The surface this antibody Fv covers is a patch of strands, loops and a short helical turn near the N-terminus of its target, a chagasin domain-containing protein (proteinase inhibitor family I42) from an unclassified Spirochaetota bacterium. Every structure and outcome below is computed from models of the interface, and none is measured.

Target sequence: MLFACAVKPAVTVTDVDNGTKVEIQSGEFLAVKLEAQLGTGYGWKVVSESEELVLKGEPEQVSKQGHKPGGPDIQTFKFKAVKKGETTLRLQYIEAWKKKSKPLKEYTITVIVK

Starting Fv: VH: EVQLVESGGGLIQPGGSLRLSCAASGFTFDGSLDSWVRQAPGKGLEWVSVITSKGRTYYADSVKGRFTISRDNSKNTLYLQMSSLRAEDTAVYYCARKVSISQPYWGQGTMVTVSS VL: DIQMTQSPFTLSASVGDRVTITCRASQSVYNALNWYQQKPGKAPKLLIYAAGRLASGVPSRFSGSESGTDFTLTISSLQPEDFATYYCQQYVSIPLTFGQGTKVEIK

This is the structural model for those sequences.
């Protein structure tokens, strides 16, 4: 699958951007990179639906910068912007194995596709 | 028009305290990442502190335990409470507000001088 | 902490020159990198975000590029108003570190 090759996102947002806005162009990719402690059974899940953004591929999970001891894992979500408009992207940090668990935290970002 | 205006700087002796304020106006979006960034005379920019849209706070190691960032959303004002001030805290202090990743807003800065 | 190392420290150039400033991150910052311009007595102004995207109102003579952990700000034809100090900043993780700055001076 072509998306298994490293598609370069036009814009990256991270934990510090929670609650803010980002602008991208139609056809471009947005990467959302969030810290997680995946060994705890918790992980980020996309909980919003949008006409403007399409989640592409499975989320990537990598240790933050390899050899740094005590570093968290990074989950990466890649979205293709496919329709002009404004949408709110929401992710929740929840127990991956439970179908009805309360999230420990939430990430939101307003995405403006131009 | 969007503006950020800092106040509360001045001359203070080592060990003293100051409270900086950053009054924000003209913003219609209420989610923001608010920061303090300082610049010692003739030196580069140094990140000091941030408060996220959700209220979580972070500090540079050089100020942790001595400085407290806070925000009063009803007054649209960001604060930096500084205590146990040292000569190396002498700098222009800028506030910055990021409502959009592509367009952060900056104040013009307030000078803090820590000297005997 | 992620260290951002800029080079050169100071750069002398003439109007019309192509100017290149580099910034190296001590670990991956993806493309979560800003370039700021600062003139004396003024607040920093965002030029580039996401390593290569122009901020609103910034002239097209400014561009940013990346290769791994190396980032480049390029001014294709230096103008009189471009004599300033330039800073990179990563925004991937706390602390949100700046490079030490590159001063662009008139030759």
């Amino acid at each position: 699958m072509l998306f298994a090759c490293a598609v370069k996102p036009a814009v990256t947002v991270t934990d510090v951007d929670n609650g803010t806005k980002v602008e991208i162009q139609s056809g471009e990719f947005l990467a959302v990179k969030l810290e997680a402690q995946l060994g705890t059974g918790y992980g980020w899940k996309v909980v919003s639906e949008s006409e403007e953004l399409v989640l592409k591929g499975e989320p990537e999970q990598v240790s933050k910068q390899g050899h740094k001891p005590g570093g968290p894992d990074i989950q990466t979500f890649k979205f293709k912007a496919v329709k002009k408009g404004e949408t709110t992207l929401r992710l929740q940090y929840i127990e991956a194995w439970k179908k009805k668990s309360k999230p420990l935290k939430e990430y939101t970002i307003t995405v403006i596709v131009k | 028009e969007v503006q950020l205006v800092e106040s509360g700087g001045g001359l203070i002796q080592p060990g003293g305290s100051l409270r900086l304020s950053c009054a924000a106006s003209g913003f219609t979006f209420d989610g923001s990442l608010d920061s303090w960034v300082r610049q010692a005379p003739g030196k580069g920019l140094e990140w000091v502190s941030v408060i996220t849209s959700k209220g979580r706070t972070y500090y540079a190691d050089s100020v942790k335990g001595r400085f407290t960032i806070s925000r009063d959303n009803s007054k649209n004002t960001l604060y930096l409470q500084m205590s146990s001030l040292r000569a190396e805290d002498t700098a222009v202090y800028y506030c910055a507000r990021k409502v959009s990743i592509s367009q952060p807003y900056w104040g013009q800065g307030t000078m803090v001088t820590v000297s005997s | 902490d992620i260290q951002m190392t800029q080079s050169p420290f100071t750069l002398s150039a003439s109007v019309g020159d192509r100017v290149t400033i580099t910034c190296r991150a001590s670990q991956s910052v993806y493309n979560a990198l800003n370039w700021y311009q600062q003139k004396p007595g003024k607040a920093p102004k965002l030029l580039i975000y996401a390593a290569g995207r122009l901020a609103s109102g910034v002239p097209s003579r400014f561009s940013g590029s990346e290769s791994g952990t190396d980032f480049t700000l390029t001014i294709s034809s230096l103008q009189p108003e471009d004599f300033a100090t330039y800073y990179c900043q990563q925004y991937v993780s706390i602390p949100l570190t700046f490079g030490q700055g590159t001063k662009v001076e008139i030759k």

H: and L: mark the antibody's heavy and light chains, and unprefixed residues belong to the target. Numbering runs sequentially along each chain and follows no antibody scheme. Each candidate is built from, and compared with, the best design so far.

The first candidate combines L:p.Arg53Leu and L:p.Tyr91Trp. L:Arg53, in CDR-L2, forms a salt bridge with Glu28, while L:Tyr91, in CDR-L3, hydrogen-bonds to Thr14 through its backbone. Predicted binding is greatly reduced, and no reliable complex emerges. Leucine cannot pair with a carboxylate and tryptophan needs extra room, so either could be responsible.

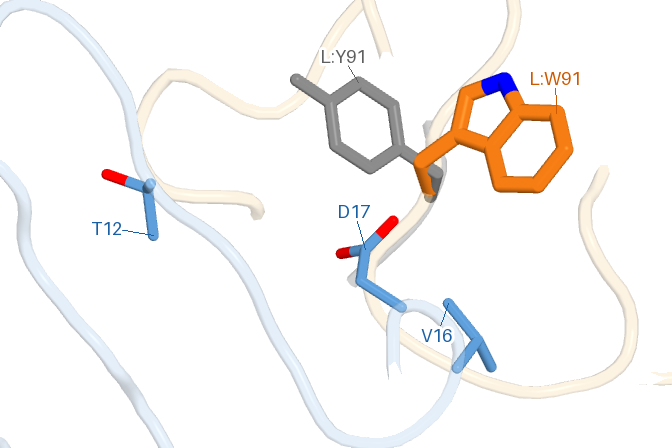
L:p.Tyr91Trp near Thr12, Val16 and Asp17, with the old side chain gray, the new one orange and target residues blue. In every panel, a dashed line is a polar contact in that particular model; only those that persist from model to model count as bonds in the text.

Next come H:p.Lys54Met, H:p.Ser100Gln and L:p.Leu96Tyr. H:Lys54 (CDR-H2) rests against Asn18, H:Ser100 (CDR-H3) against Lys21, and L:Leu96 (CDR-L3) only grazes Val16. The calculation strongly disfavors this set and cannot place the antibody with confidence. Losing a charge or enlarging two side chains might explain it, but there are no contacts to check.

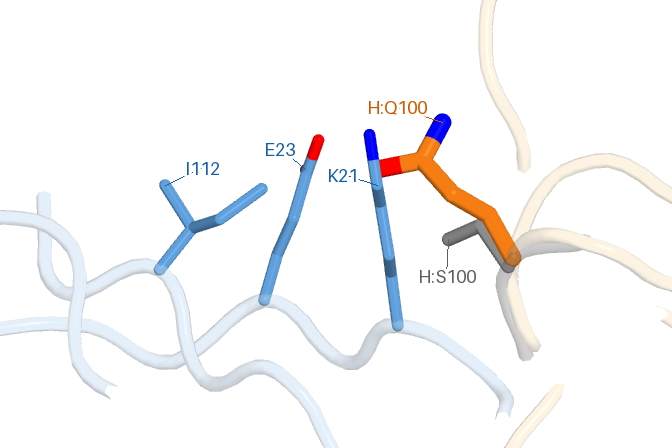
H:p.Ser100Gln beside Lys21, Glu23 and Ile112.

L:p.Arg53Tyr with L:p.Tyr91His revisits the Glu28 salt bridge and the backbone bond to Thr14. The pair is predicted to impair binding. L:Tyr53 lies against Ala10 and Val11 and hydrogen-bonds to Glu28, while L:His91 meets Val16 and lacks the Thr14 bond. A neutral hydrogen bond may be a poor substitute for a charge pair, though the histidine could also contribute.

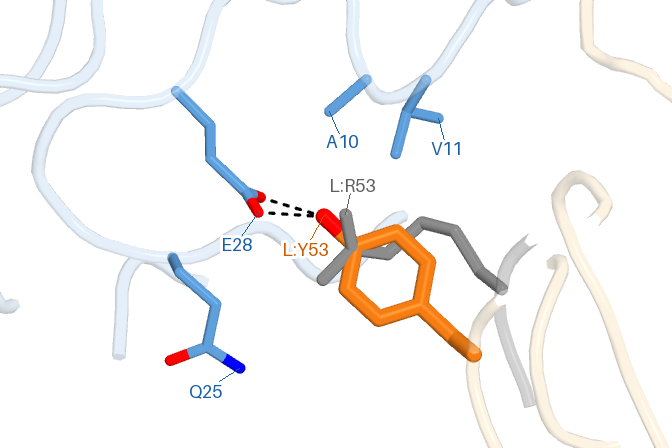
L:p.Arg53Tyr among Ala10, Val11, Gln25 and Glu28.

H:p.Leu33Gln and L:p.Leu96Tyr both concern Val16, which H:Leu33 in CDR-H1 sits against and L:Leu96 brushes. Predicted binding is reduced. H:Gln33 hydrogen-bonds to the Val16 backbone, and L:Tyr96, H:Thr52 and H:Tyr58 close around that valine. The added contacts do not explain the loss, but an amide may cover a hydrophobic side chain less well than leucine does.

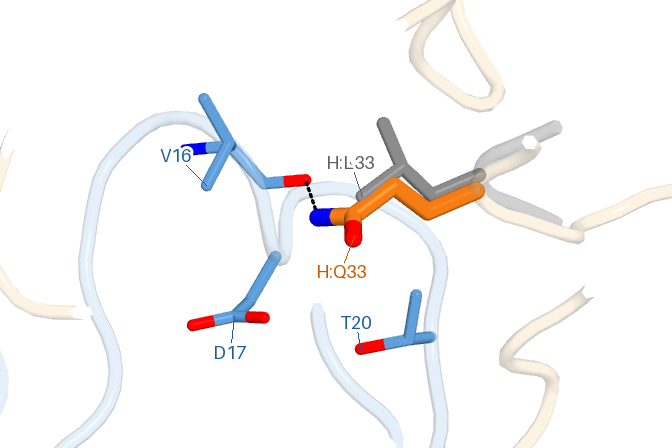
H:p.Leu33Gln next to Val16, Asp17 and Thr20.

Another candidate pairs H:p.Ser100Asp with L:p.Asn31Phe. The serine touches Lys21, and the CDR-L1 asparagine hydrogen-bonds to Thr12 and to the backbone of Pro9, Ala10 and Thr12. Predicted binding is essentially unchanged, so the starting design stays. H:Asp100 still meets Lys21 but sits near the like-charged Glu23, and L:Phe31 trades the hydrogen bonds for contact with Pro9. Elsewhere, L:Ala50 reaches Thr12, L:Ile94 leaves Val16, and L:Arg53 comes close to the positive Lys8. Gains and losses may roughly cancel.

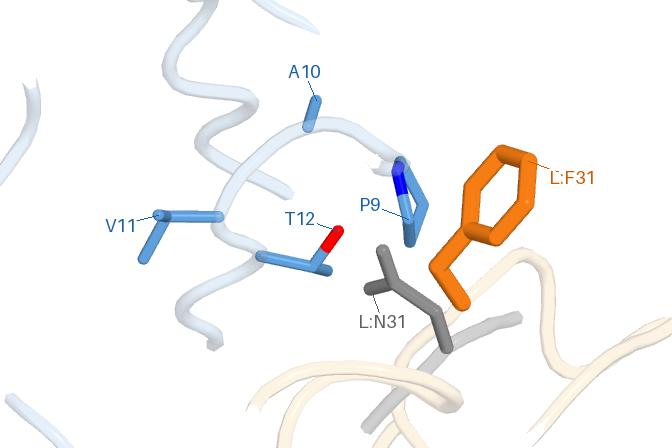
L:p.Asn31Phe alongside Pro9, Ala10, Val11 and Thr12.

Now take H:p.Phe29Tyr, H:p.Val99Glu and L:p.Val92Phe. H:Phe29 (CDR-H1) covers Thr20 and Lys21, H:Val99 (CDR-H3) pairs backbone to backbone with Lys21, and L:Val92 (CDR-L3) just reaches Thr14. Predicted binding is improved, and all three changes carry forward. H:Tyr29 stays on Lys21, H:Glu99 keeps the backbone bond without a salt bridge appearing, and L:Phe92 reaches Lys33. An aromatic ring suits the long aliphatic stem of a lysine, which may help here, although no single change can be credited.

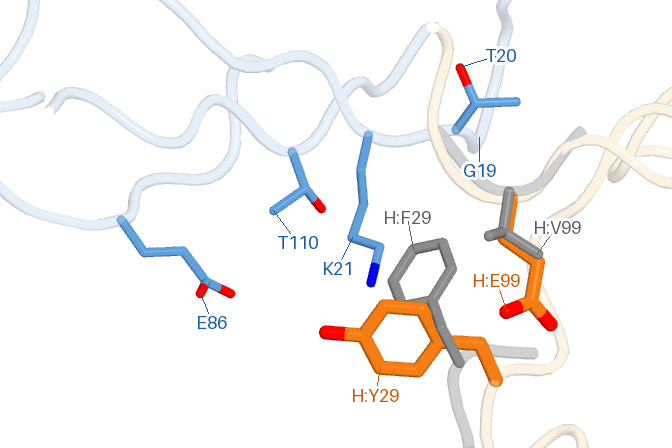
H:p.Phe29Tyr and H:p.Val99Glu with Gly19, Thr20, Lys21, Glu86 and Thr110.

H:p.Ser53Ala and H:p.Ile101Pro follow. The CDR-H2 serine lies on Gly19, and the CDR-H3 isoleucine contacts Val22 while making a backbone hydrogen bond to Lys21. The calculation favors this candidate, which becomes the best design so far. H:Ala53 remains on Gly19, and H:Pro101, which has no backbone NH, gives up the bond but touches both Val11 and Val22.

Around them, H:Tyr29 gains a hydrogen bond to the Thr20 backbone, H:Gln103 gains one to Lys21, and L:Phe92 settles on Thr14. H:Arg56 is no longer near the like-charged Lys105, while L:Ala50 loosens from Val11 and L:Tyr91 loses its Thr14 bond. Proline may hold the loop in a shape that fits the valines, though the alanine could share the benefit.

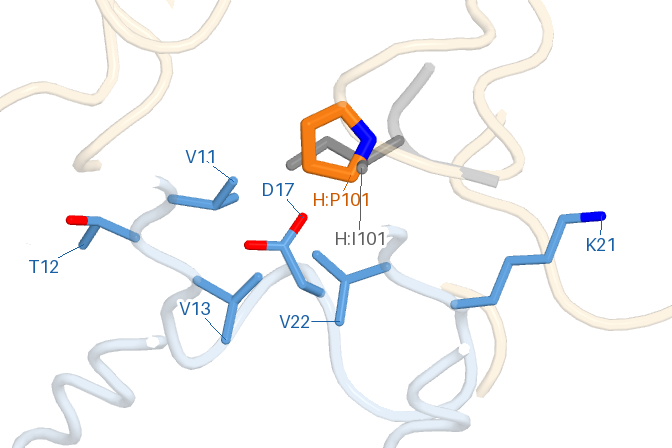
H:p.Ile101Pro amid Val11, Thr12, Val13, Asp17, Lys21 and Val22.

With H:p.Leu33Trp and H:p.Ser100Tyr, aromatic rings replace the leucine on Val16 and the serine on Lys21. The changes are predicted to impair binding severely, leaving no trustworthy model of the complex. Crowding at either site is a plausible cause.

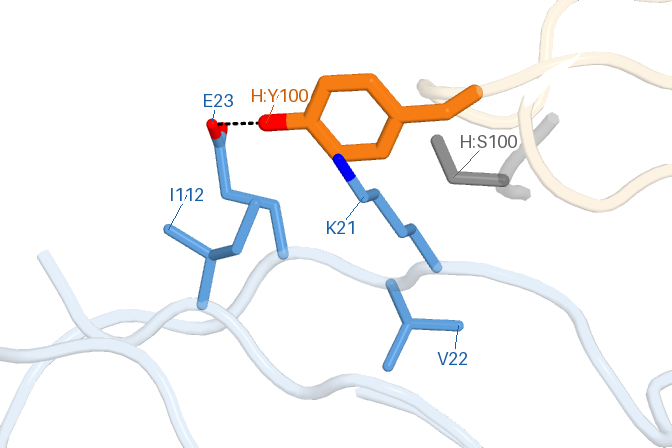
H:p.Ser100Tyr near Lys21, Val22, Glu23 and Ile112.

L:p.Ala50Gln and L:p.Arg53Leu both fall in CDR-L2. The alanine skims Ala10 and Val11, and the arginine now touches Ala10 as well as pairing with Glu28. Predicted binding is sharply reduced. The antibody adopts a different pose, in which L:Gln50 lightly touches Tyr42, Glu95, Ser101 and Lys102, and L:Leu53 has no stable partner. The salt bridge may help anchor the original pose, or the glutamine may not fit it.

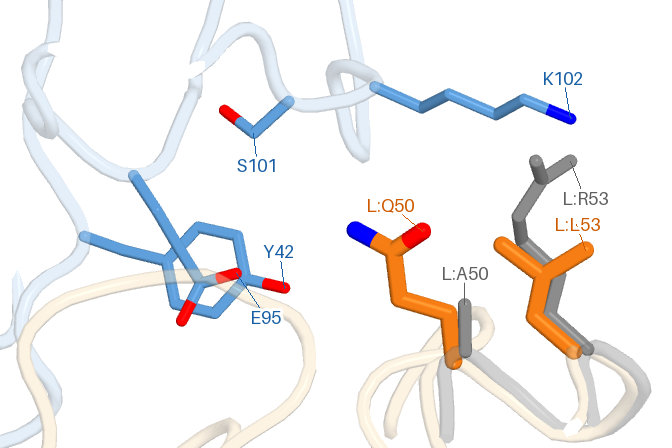
L:p.Arg53Leu and L:p.Ala50Gln in superposed models, with Tyr42, Glu95, Ser101 and Lys102.

The next candidate carries H:p.Ser32Asp, H:p.Ala53Ile and L:p.Phe92Leu. H:Ser32 in CDR-H1 grazes Thr20, H:Ala53 sits on Gly19, and L:Phe92 lies against Thr14 and Lys33, with a backbone bond to Thr14. It is heavily disfavored by the calculation, and its placement is uncertain. A branched isoleucine may be too large where serine and alanine fit against a glycine, but the new charge and the lost ring are also suspects.

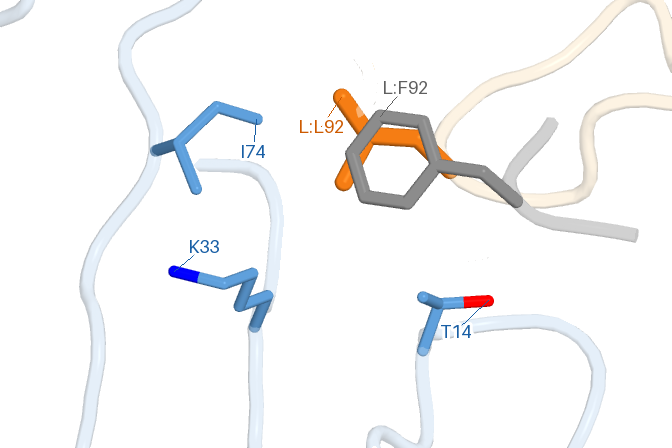
L:p.Phe92Leu with Thr14, Lys33 and Ile74.

H:p.Ser32Gln and L:p.Asn31Tyr alter the light touch on Thr20 and the hydrogen bonds to Pro9, Ala10 and Thr12. Predicted binding is much reduced. The antibody moves, putting L:Tyr31 against Lys102 and Leu104 and H:Gln32 just within reach of Trp97. Phenylalanine was tolerated at L:31 in an earlier background, so an aromatic ring alone is an unconvincing explanation. The tyrosine hydroxyl or the longer side chain at H:32 may be involved.

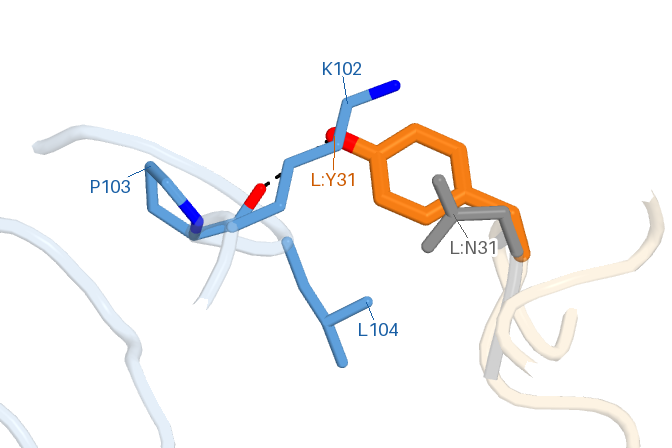
L:p.Asn31Tyr in superposed models, with Lys102, Pro103 and Leu104.

H:p.Pro104Ile, in CDR-H3, and L:p.Ala32Val, in CDR-L1, replace residues that have no consistent contact with the target. Together they are predicted to improve binding, and both are kept. L:Val32 now meets Thr12, H:Ile104 still has no steady partner, and L:Phe92 lets go of Lys33. Valine may fill a small gap beside the threonine, though an indirect effect of the isoleucine on loop shape is also possible.

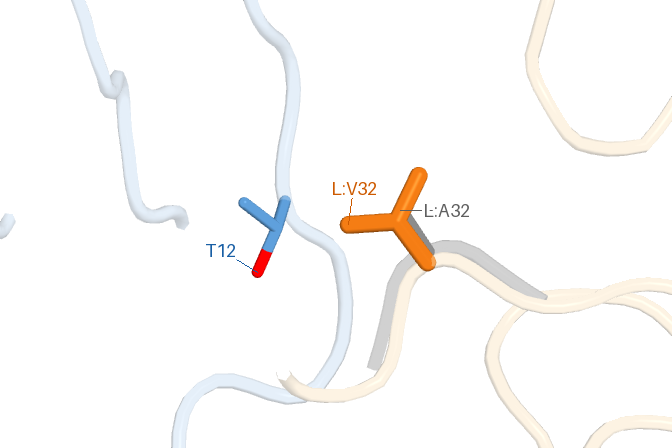
L:p.Ala32Val beside Thr12.

H:p.Lys98Arg and L:p.Arg53His change the residues that form salt bridges with Asp17, from CDR-H3, and with Glu28, from CDR-L2. Predicted binding is greatly reduced, with no dependable pose. Arginine keeps the charge at H:98 but alters its reach and shape, while histidine is shorter than the arginine it replaces and mostly neutral. Either pairing could suffer.

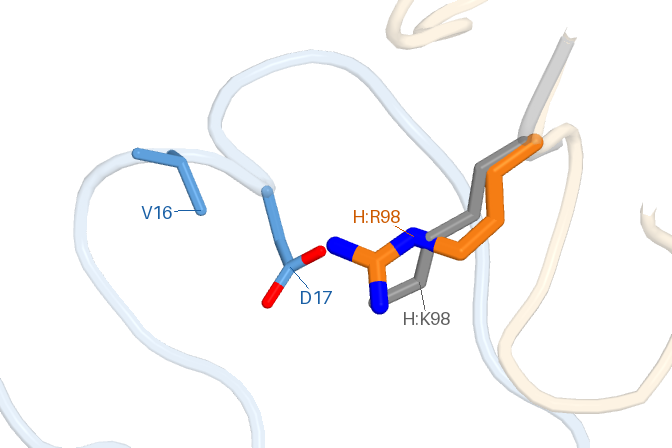
H:p.Lys98Arg overlaid on the earlier design's pose, near Val16 and Asp17.

Then come H:p.Gly31Tyr, H:p.Leu33Trp and L:p.Tyr30Glu. H:Gly31 in CDR-H1 skims Gly19 and Thr20, H:Leu33 covers Val16, and L:Tyr30 in CDR-L1 lies along Lys33. The calculation strongly disfavors them and finds no convincing arrangement. Both candidates containing H:Trp33 behave this way, which suggests limited room at Val16, although neither tests the tryptophan alone.

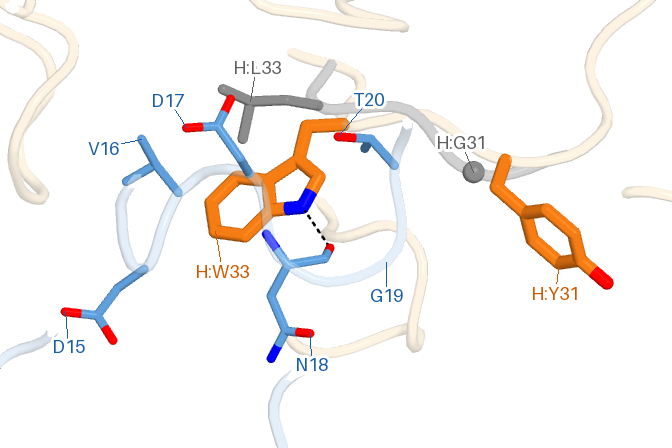
H:p.Leu33Trp and H:p.Gly31Tyr along the stretch from Asp15 to Thr20.

H:p.Pro101Thr and L:p.Ser93Pro replace the proline on Val11 and Val22 and a CDR-L3 serine that brushes Lys64. This candidate is predicted to impair binding. H:Thr101 keeps the valine contacts and restores the backbone bond to Lys21, while L:Pro93 still only brushes Lys64, so the contacts alone do not account for the result. Both isoleucine and threonine make that bond in designs that trail their proline counterparts, hinting that loop shape matters more. The new proline could also strain CDR-L3.

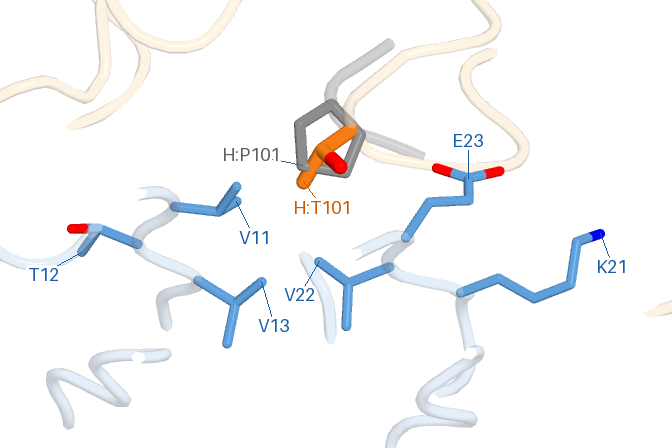
H:p.Pro101Thr among Val11, Thr12, Val13, Lys21, Val22 and Glu23.

H:p.Thr52Tyr, H:p.Lys54His and L:p.Val32Gln are tested together. In CDR-H2, H:Thr52 contacts Val16, and H:Lys54 touches Asn18 and hydrogen-bonds to Thr108, while L:Val32 sits on Thr12. Predicted binding is severely reduced, and the model gives no secure placement. Tyrosine and glutamine may overfill their sites, and histidine lacks lysine's reach, but these effects cannot be separated.

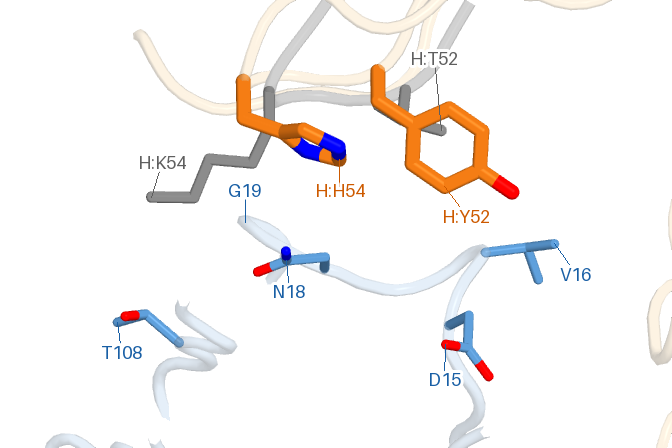
H:p.Lys54His and H:p.Thr52Tyr with Asp15, Val16, Asn18, Gly19 and Thr108.

The best design overall therefore carries H:p.Phe29Tyr, H:p.Ser53Ala, H:p.Val99Glu, H:p.Ile101Pro, H:p.Pro104Ile, L:p.Ala32Val and L:p.Val92Phe. Its predicted binding is greatly improved over the start, and its interface is modelled with confidence.

Final Fv: VH: EVQLVESGGGLIQPGGSLRLSCAASGFTYDGSLDSWVRQAPGKGLEWVSVITAKGRTYYADSVKGRFTISRDNSKNTLYLQMSSLRAEDTAVYYCARKESPSQIYWGQGTMVTVSS VL: DIQMTQSPFTLSASVGDRVTITCRASQSVYNVLNWYQQKPGKAPKLLIYAAGRLASGVPSRFSGSESGTDFTLTISSLQPEDFATYYCQQYFSIPLTFGQGTKVEIK

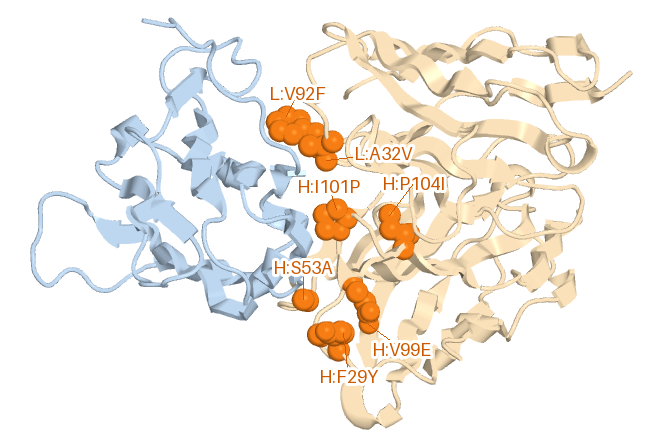
The final complex, with the target pale blue, the antibody pale orange and side chains that differ from the start as orange spheres.

For this target, the predictions favor compact, largely nonpolar side chains on the valines and their neighbors: H:Leu33, H:Thr52 and L:Ile94 around Val16, H:Pro101 on Val11 and Val22, L:Val32 on Thr12, and the small H:Ala53 on Gly19. Aromatic rings suit the flanks, with H:Tyr29 on Lys21, L:Tyr30 on Lys33, and L:Phe92 on Thr14 and Ile74.

They also favor keeping the charge pairs of H:Lys98 with Asp17 and L:Arg53 with Glu28, along with H:Lys54 reaching Asn18 and Thr108. CDR-H3 runs along the target strand, bonding to Lys21 through the H:Glu99 backbone and H:Gln103, and to Glu23 through H:Ser100 and H:Ser102. L:Asn31 hydrogen-bonds to the stretch from Pro9 to Thr12, though it appears replaceable.

The calculation disfavors candidates that replace L:Arg53, put bulky or more polar side chains against Val16, or place long side chains at H:32, H:53 or H:100. Because every change was tested alongside others, these are patterns in the predictions and do not establish the effect of any single residue.